The target is a peroxiredoxin from an unclassified Thiohalobacter.

Target sequence: MAEKLIIVLANSDPAYPLEVIPPLVQANVASAMSYEVEVILSGRCACLATADVAARLSLDSDPPRTALDLIREAVDNGARFKLCAPLGKAPEGELIAEIGETIGAVYVISEAMNEDTVVFTY

Starting minibinder sequence: HSLSAKSAEGFIDVLVDLYKEGKFTDKAYFVIYNNDWLSNLMKDSDDPEIKSLYEIIKKRVEELSQ

Here is the predicted structure of the unmutated complex.
């Protein structure tokens, strides 16, 4: 059984909450089950590292919950959020406090090759 | 553009397996139940095993909330 889950959010379109919110839910559930969880925000999804974007994305729910709410809850459960934003592609605006580290693509490849690691890509 | 419903269905199948393996923590019951999108997909599923897991989760959350 894998001990670590890496979720790479890179190709999903943040204009469509159904492409972004479900991976964040997966991070929450996995963290709640005590797996080590990392979420890597990259590519199109790098903008989720800012409050303006993360706070505006929600599914129609009762009560409404945003991507930012889900990020905060996952971090409270032990998940780690990392930004993979190569030079010249960093998102505009203030990063949320939950982004613990900025990393390069070599980190992602190195971690993905570990035996105990499963990677979901979006 | 593809909808994440396919991703959710695959994830729910994993949840069924994890439940059978005894991997659910008390916190996991709350996280699943309190996510309306996920819990409603389970509740409304045509698969009786998934519907049964939803009822188990609901009952466990009620017990833990006392």
């Amino acid at each position: 059984m894998a001990e670590k889950l890496i979720i790479v959010l890179a190709n999903s379109d943040p204009a469509y909450p159904l492409e972004v919110i479900p991976p964040l839910v997966q991070a929450n559930v996995a963290s709640a089950m005590s797996y080590e969880v990392e979420v890597i925000l990259s590519g199109r999804c790098a903008c989720l590292a800012t409050a303006d974007v993360a706070a505006r994305l929600s599914l129609d729910s009762d009560p409404p919950r945003t991507a930012l709410d889900l990020i905060r809850e996952a971090v409270d459960n032990g998940a780690r959020f990392k930004l993979c934003a190569p030079l010249g592609k960093a998102p505009e605006g203030e990063l949320i406090a939950e982004i613990g580290e900025t990393i390069g693509a070599v980190y992602v490849i190195s971690e993905a090759m570990n035996e105990d690691t499963v990677v979901f890509t979006y | 553009h593809s909808l994440s419903a396919k991703s959710a269905e695959g994830f729910i199948d994993v949840l069924v397996d994890l439940y059978k393996e005894g991997k659910f923590t008390d916190k996991a019951y709350f996280v699943i139940y309190n996510n309306d999108w996920l819990s409603n997909l389970m509740k409304d599923s045509d698969d009786p095993e998934i519907k049964s897991l939803y009822e188990i989760i609901k009952k466990r959350v009620e017990e833990l909330s006392q």

All structures and binding effects described here are computed predictions that await testing by experiment.

## Candidate 1: Ser4Arg + Phe11Thr

In the starting design, which is the first parent, Ser4 grazes target Leu18, while Phe11 in the first helix rests against target Gln26 and Val29. The edits are predicted to impair binding.

Arg4 finds no lasting partner. Thr11 hydrogen-bonds to target Gln26, but both it and binder Ile32 lose touch with target Val29. Reduced nonpolar packing probably outweighs that bond and a new contact between binder Asp36 and target Ser61.

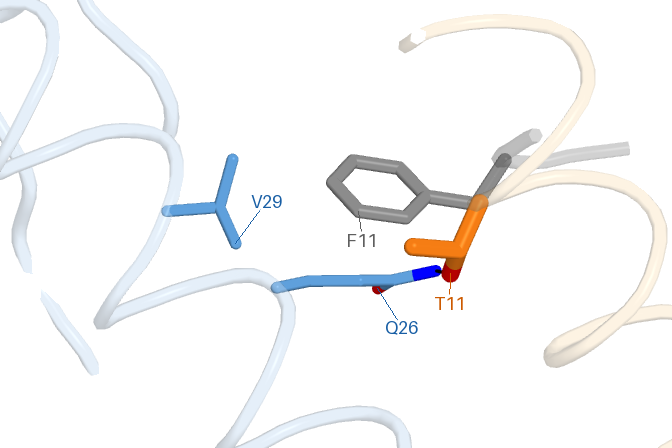
Phe11Thr beside target Gln26 and Val29, with the old side chain in gray, the new one in orange and target residues in blue. The close-ups each come from a single predicted structure, whose polar contacts are dashed; the description keeps to bonds found in a majority of the models.

## Candidate 2: Thr25Met + Asn34Gln

The binder's loop residue Thr25 hydrogen-bonds to the backbone of target Ala32 and touches target Met33. Asn34, in the second helix, bonds through its backbone to target Arg65. Changing both is predicted to impair binding.

No reliable bound structure emerges. Methionine lacks the threonine hydroxyl, so a lost hydrogen bond is plausible, though Asn34Gln may contribute.

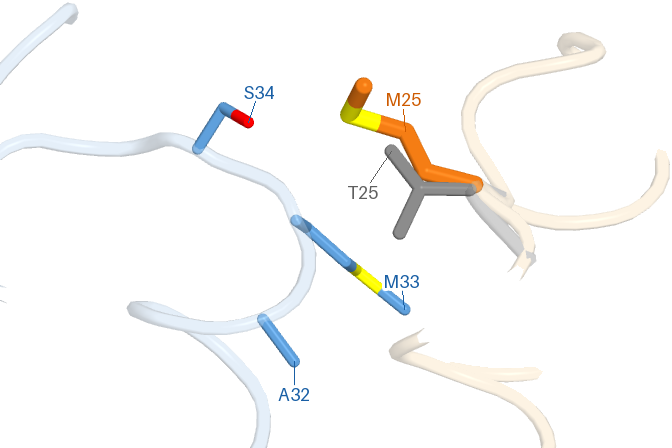
Thr25Met near target Ala32, Met33 and Ser34.

## Candidate 3: Ser4Asp + Glu21Arg

Binder Ser4, in the N-terminal strand, and Glu21, in the first helix, only brush target Leu18 and Met1, respectively. Predicted binding is essentially unchanged, and the parent stays.

The new residues make the same faint contacts, suggesting that their charges are too peripheral to matter in this pose.

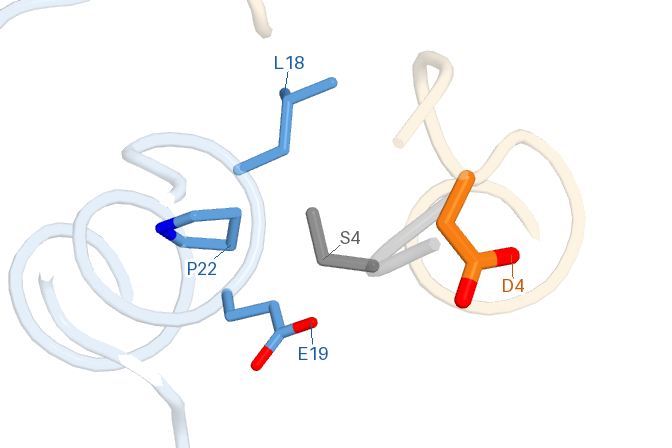
Ser4Asp with target Leu18, Glu19 and Pro22.

## Candidate 4: His1Arg + Ala28Trp

Binder His1 has no regular partner, whereas Ala28 in the second helix nestles against target Ala32 and Met33. This pair is predicted to impair binding severely.

The binder cannot be placed with confidence. Alanine lets helices approach closely, and an indole ring in its place would probably force them apart.

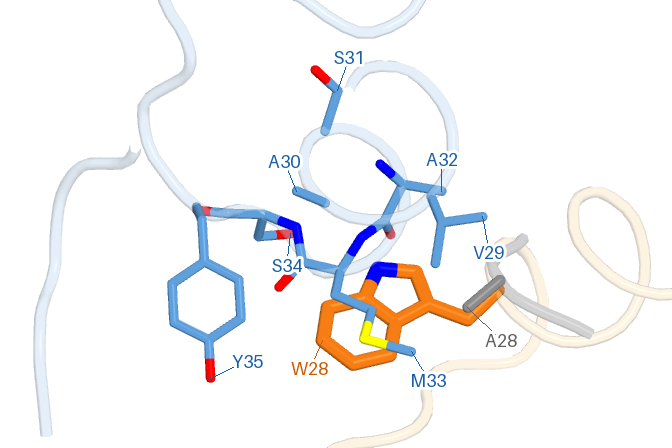
Ala28Trp, overlaid on the parent's pose, against target residues Val29 through Tyr35.

## Candidate 5: His1Ser + Ser2Pro

Neither of the binder's first two residues engages the target consistently. The edits leave predicted binding about where it was and are not kept.

Ser1 and Pro2 are equally unattached, which may explain why this parent tolerates even proline's backbone restriction.

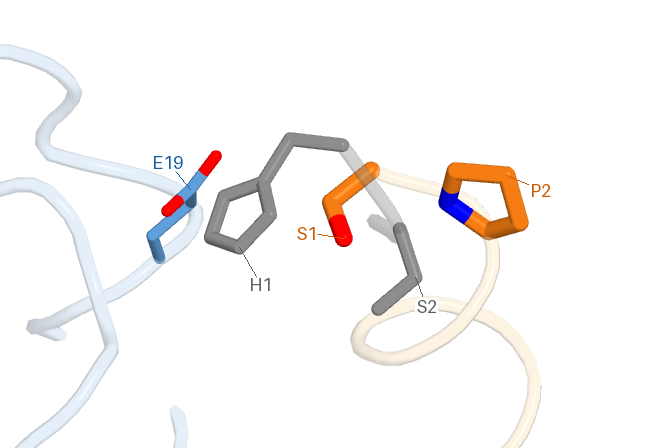
His1Ser + Ser2Pro near target Glu19, with the parent overlaid on the candidate's pose.

## Candidate 6: Leu18Ile + Asn35Gln

Leu18 in the binder's first helix lies against target Met33, and the loop residue Asn35 against target Val25. The prediction is that these edits impair binding.

The resulting pose is uncertain. Moving a branch closer to the backbone or lengthening an amide could each disturb a close fit, and their effects cannot be separated.

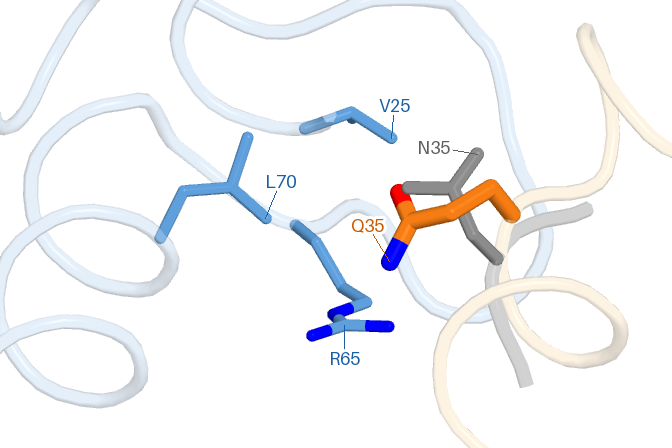
Asn35Gln among target Val25, Arg65 and Leu70.

## Candidate 7: Ala8Val + Lys23Arg + Asn35Asp

Ala8 in the binder's first helix makes no lasting contact. In the loops, Lys23 skims target Met1, Met33 and Tyr35, and Asn35 touches target Val25. Together the edits are predicted to improve binding, and this candidate becomes the parent.

Asp35 stays against target Val25 and adds a salt bridge to target Arg65. Arg23 settles on target Tyr35, while Val8 remains free. Aspartate plausibly helps by supplying a complementary charge with almost the shape of asparagine, and arginine's flat guanidinium suits an aromatic neighbor, but no edit is tested alone.

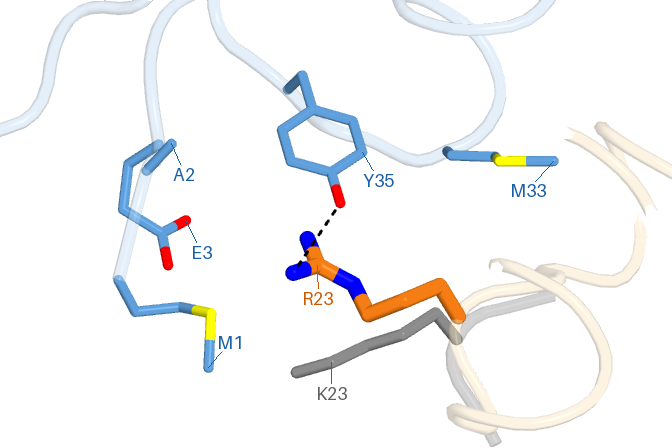
Lys23Arg with target Met1, Met33 and Tyr35.

## Candidate 8: Asn34Pro + Asp35Tyr

In the new parent, Asn34 lightly touches target Arg65, and Asp35 pairs with that arginine while contacting target Val25. Replacing them is predicted to impair binding greatly.

There is no dependable pose to inspect. Tyrosine removes the salt bridge's negative charge and adds bulk, and proline may distort the end of the second helix.

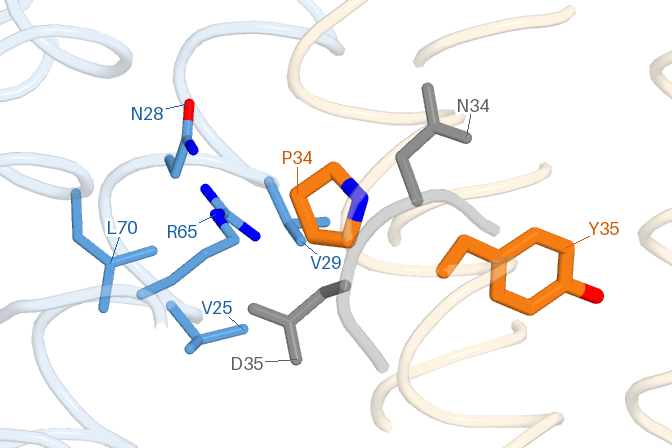
Asn34Pro + Asp35Tyr, overlaid on the parent's pose, near target Val25, Asn28 and Arg65.

## Candidate 9: Phe11Leu + Ile32Val

Binder Phe11 and Ile32 converge on target Val29 from different helices, and Phe11 also meets target Gln26. Predicted binding is strongly impaired.

The arrangement of the complex is unresolved. Both replacements are hydrophobic but smaller, which suggests that this patch needs enough volume as well as nonpolar character.

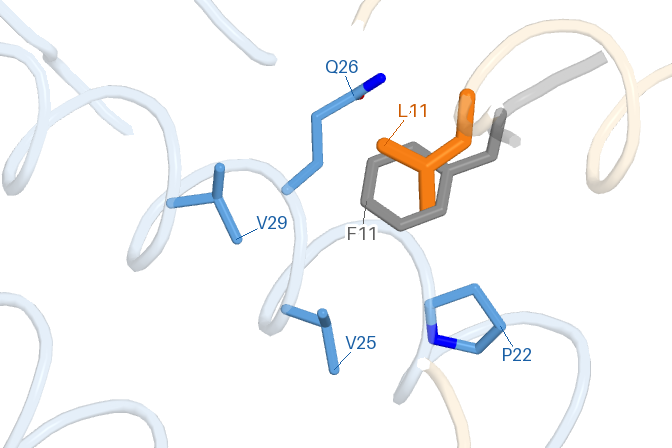
Phe11Leu facing target Pro22, Val25, Gln26 and Val29.

## Candidate 10: Lys27Arg + Ile32Phe

On the binder's second helix, Lys27 leans on target Ala32 and hydrogen-bonds to target Asn77, while Ile32 covers target Val29. The combination is expected to impair binding sharply.

No convincing complex is obtained. A phenyl ring may overfill the space beside target Val29, although the arginine could also carry a cost.

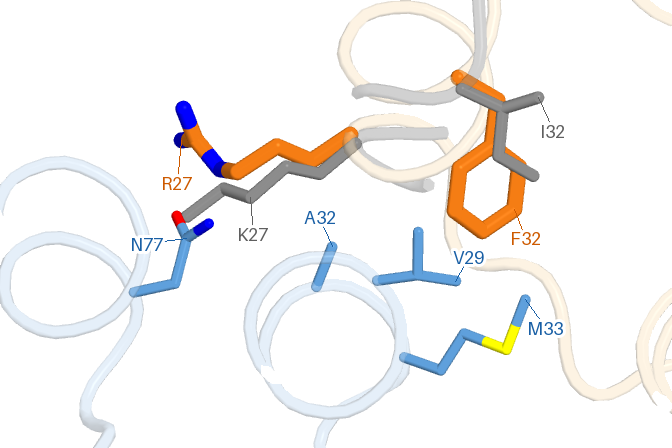
Lys27Arg + Ile32Phe, overlaid on the parent's pose, with target Val29, Ala32, Met33 and Asn77.

## Candidate 11: Ala28Ile + Trp37Lys

Binder Ala28 abuts target Ala32 and Met33, and Trp37 in the third helix spreads across target Pro22, Val25 and Leu59. A large impairment of binding is predicted.

The new contacts cannot be established. Isoleucine probably crowds the alanine site, while lysine puts a flexible, charged chain where a broad ring covered nonpolar surface.

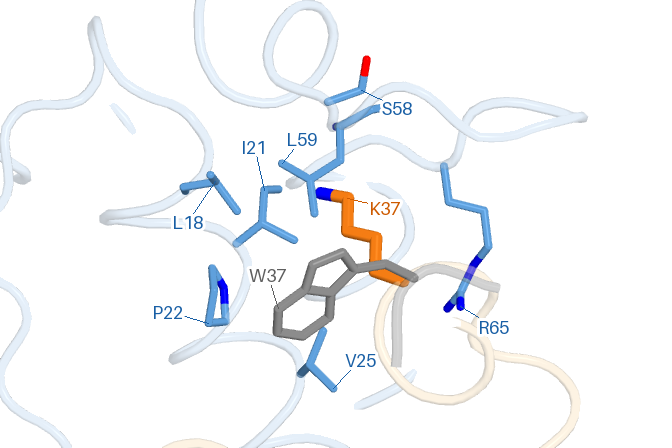
Trp37Lys, overlaid on the parent's pose, near target Ile21, Pro22, Val25 and Leu59.

## Candidate 12: Lys6Ala + Phe11Leu + Lys27Arg

The binder's loop residue Lys6 has no stable partner. Phe11 contacts target Gln26 and Val29, and Lys27 contacts target Ala32 and Asn77. These edits are predicted to impair binding severely.

Ala6 stays unengaged and Arg27 reproduces the lysine's contacts, but Leu11 reaches only target Gln26. Losing target Val29 is a likely cause, consistent with the earlier Phe11 replacements, though Arg27 is not cleared.

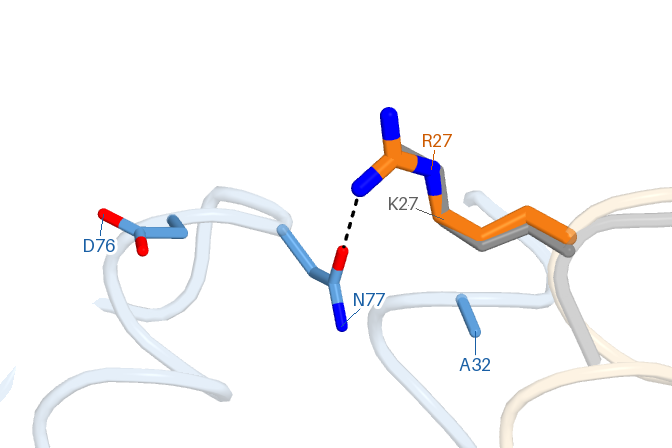
Lys27Arg beside target Ala32, Asp76 and Asn77.

## Candidate 13: Lys6Gly + Met42Leu

Lys6 links the binder's strand to its first helix, and Met42 lies in the third helix. Neither holds on to the target. The edits are predicted to improve binding greatly, and both pass into the next parent.

Gly6 forms a backbone-to-backbone hydrogen bond with target Thr121. Binder His1 and Ser2 gain similar bonds to target Glu115 and Thr117, respectively, so the N-terminus now pairs with a target strand. Glycine can adopt backbone angles that are costly for lysine or alanine, and this may let the strand align while the helices stay seated. Leu42 makes no consistent target contact, but could contribute through the binder's own fold.

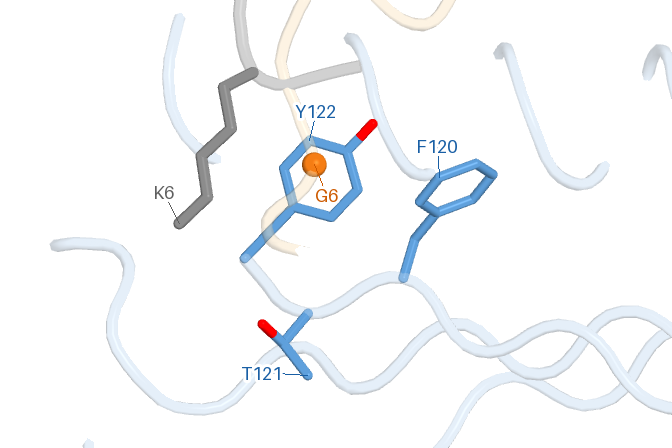
Lys6Gly alongside target Phe120, Thr121 and Tyr122.

## Candidate 14: His1Ser + Asp44Asn

Binder His1 now lies against target Glu115 and shares a backbone hydrogen bond with it, while Asp44 in the third helix has no regular target partner. This pair is predicted to improve binding and is carried forward.

Ser1 hydrogen-bonds to the backbone of target Ala112 and touches target Thr117, and Asn44 remains unengaged. A small hydroxyl side chain may seat the terminus better, though removing the charge at position 44 could also matter. The gain comes even though binder Lys27 loses its bond to target Asn77 and binder Asp35 now sits near the like-charged target Glu73.

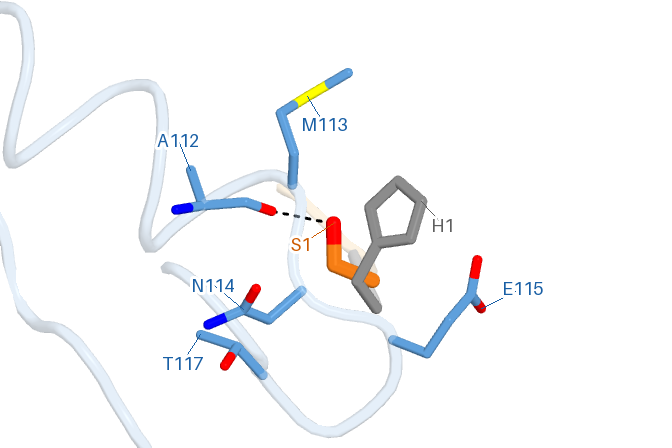
His1Ser with target Ala112, Glu115 and Thr117.

## Candidate 15: Ser1Asn + Arg23Trp + Asp35Val

In this parent, Ser1 engages target Ala112 and Thr117, and Arg23 hydrogen-bonds to target Tyr35. Asp35 touches target Val25 and bridges to target Arg65, close to target Glu73. Editing all three is predicted to impair binding heavily.

The modelled placement is unreliable. Valine would relieve any repulsion from target Glu73 but forfeit the salt bridge, and the other edits put hydrogen bonds at risk, so the losses may accumulate.

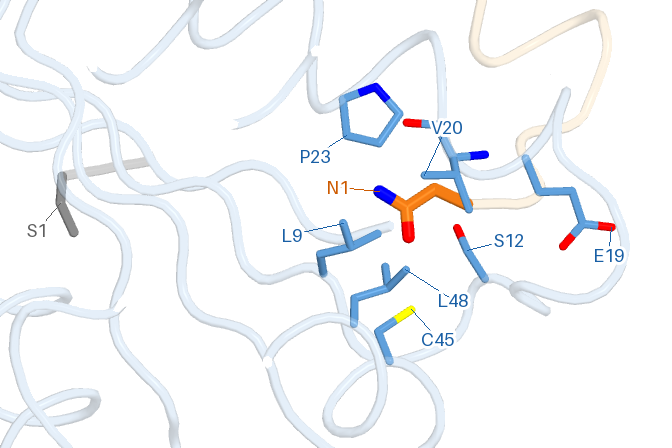
Ser1Asn, overlaid on the parent's pose, with target residues including Ser12, Glu19 and Val20.

## Candidate 16: Ala5Ser + Leu18Arg

Ala5 in the binder's strand makes glancing contact with target Phe120 and Thr121, and binder Leu18 presses on target Met33. The computed effect is a major impairment of binding.

No trustworthy pose results. A charge in the hydrophobic cluster around target Met33 seems the likelier cause, although the serine's effect is not isolated.

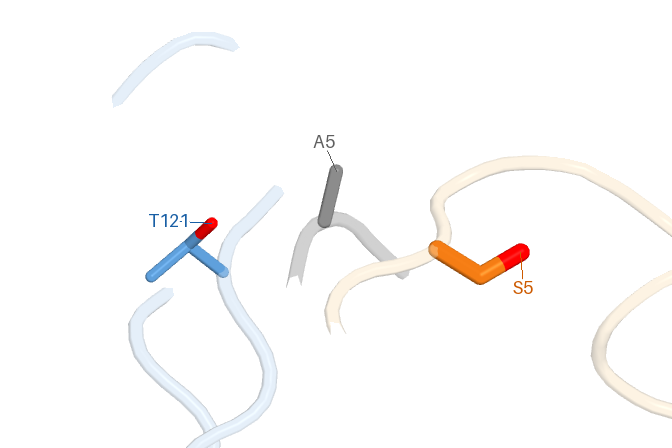
Ala5Ser next to target Thr121.

## Candidate 17: Lys27Asp + Val31Gln

Along the binder's second helix, Lys27 rests on target Ala32, and Val31 fits among target Asn28, Val29 and Ala32. The edits are predicted to impair binding strongly.

Gln31 keeps the valine's neighbors and adds a hydrogen bond to target Asn77, while Asp27 scarcely reaches target Ala32. Binder Asp35 is no longer close to target Glu73. The apparent gains may be outweighed by burying a polar amide and losing lysine's long aliphatic stem.

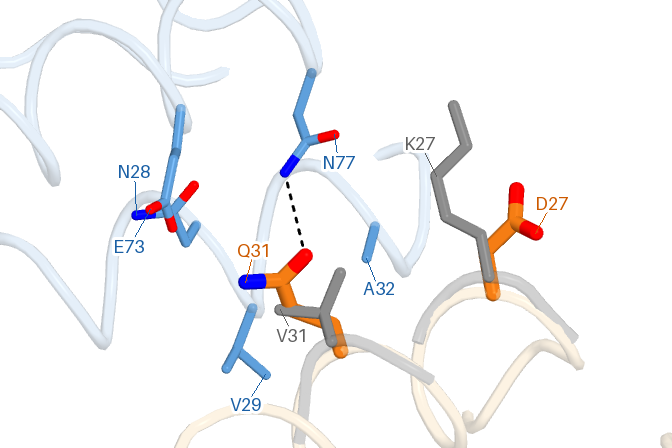
Lys27Asp + Val31Gln with target Asn28, Val29, Ala32, Glu73 and Asn77.

## Candidate 18: Lys27Arg + Ala28Met

Binder Lys27 and Ala28 share target Ala32, and Ala28 also touches target Met33. Binding is predicted to be greatly impaired.

The binder has no well-defined position. Methionine probably needs more room than position 28 offers, as inferred for tryptophan and isoleucine. However, every candidate carrying Arg27 also fares poorly, so the blame may be shared.

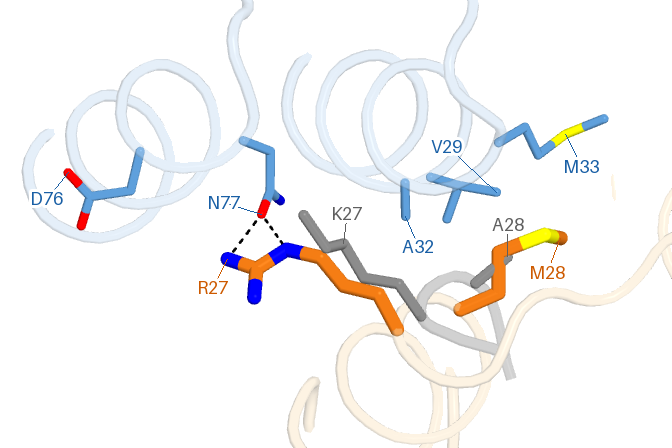
Lys27Arg + Ala28Met near target Val29, Ala32, Met33 and Asn77.

## What the target asks of a binder

Candidate 14 is the best design, with predicted binding far better than that of the starting sequence. It carries His1Ser + Lys6Gly + Ala8Val + Lys23Arg + Asn35Asp + Met42Leu + Asp44Asn.

Final sequence: SSLSAGSVEGFIDVLVDLYKEGRFTDKAYFVIYNDDWLSNLLKNSDDPEIKSLYEIIKKRVEELSQ

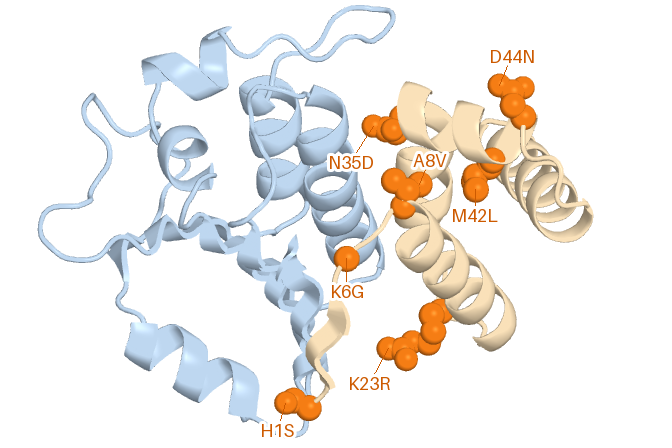
The whole final complex, with the target in pale blue, the binder in pale orange and side chains that differ from the start as orange spheres.

The predictions favor a closely fitted nonpolar face against the target helix running from Ile21 to Met33. Binder Phe11 and Trp37 provide aromatic surface near target Val25, supported by binder Val8 and Leu38. Binder Val31 and Ile32 cover target Val29, and binder Leu18 and Phe24 meet target Met33. Beside target Ala32, the preferred residues are a small Ala28, a Lys27 with its long stem, and a Thr25 that bonds to the target backbone.

They also favor an N-terminal strand paired with target Thr117, Val119 and Thr121 through the backbones of binder Ser2, Ser4 and Gly6. Glycine appears to suit the junction with the helix, and serine the terminus. At the edges of the interface, binder Asp35 complements target Arg65, and binder Arg23 engages target Tyr35.

Because edits come in groups, the preference at any one position remains an inference. With that limit, the predictions argue against enlarging binder Ala28, shrinking Phe11, resizing Ile32, giving up the charge of Asp35, or placing polar or charged side chains at positions 18, 31 and 37. On this surface, they favor keeping nonpolar packing over trading it for an extra side-chain hydrogen bond.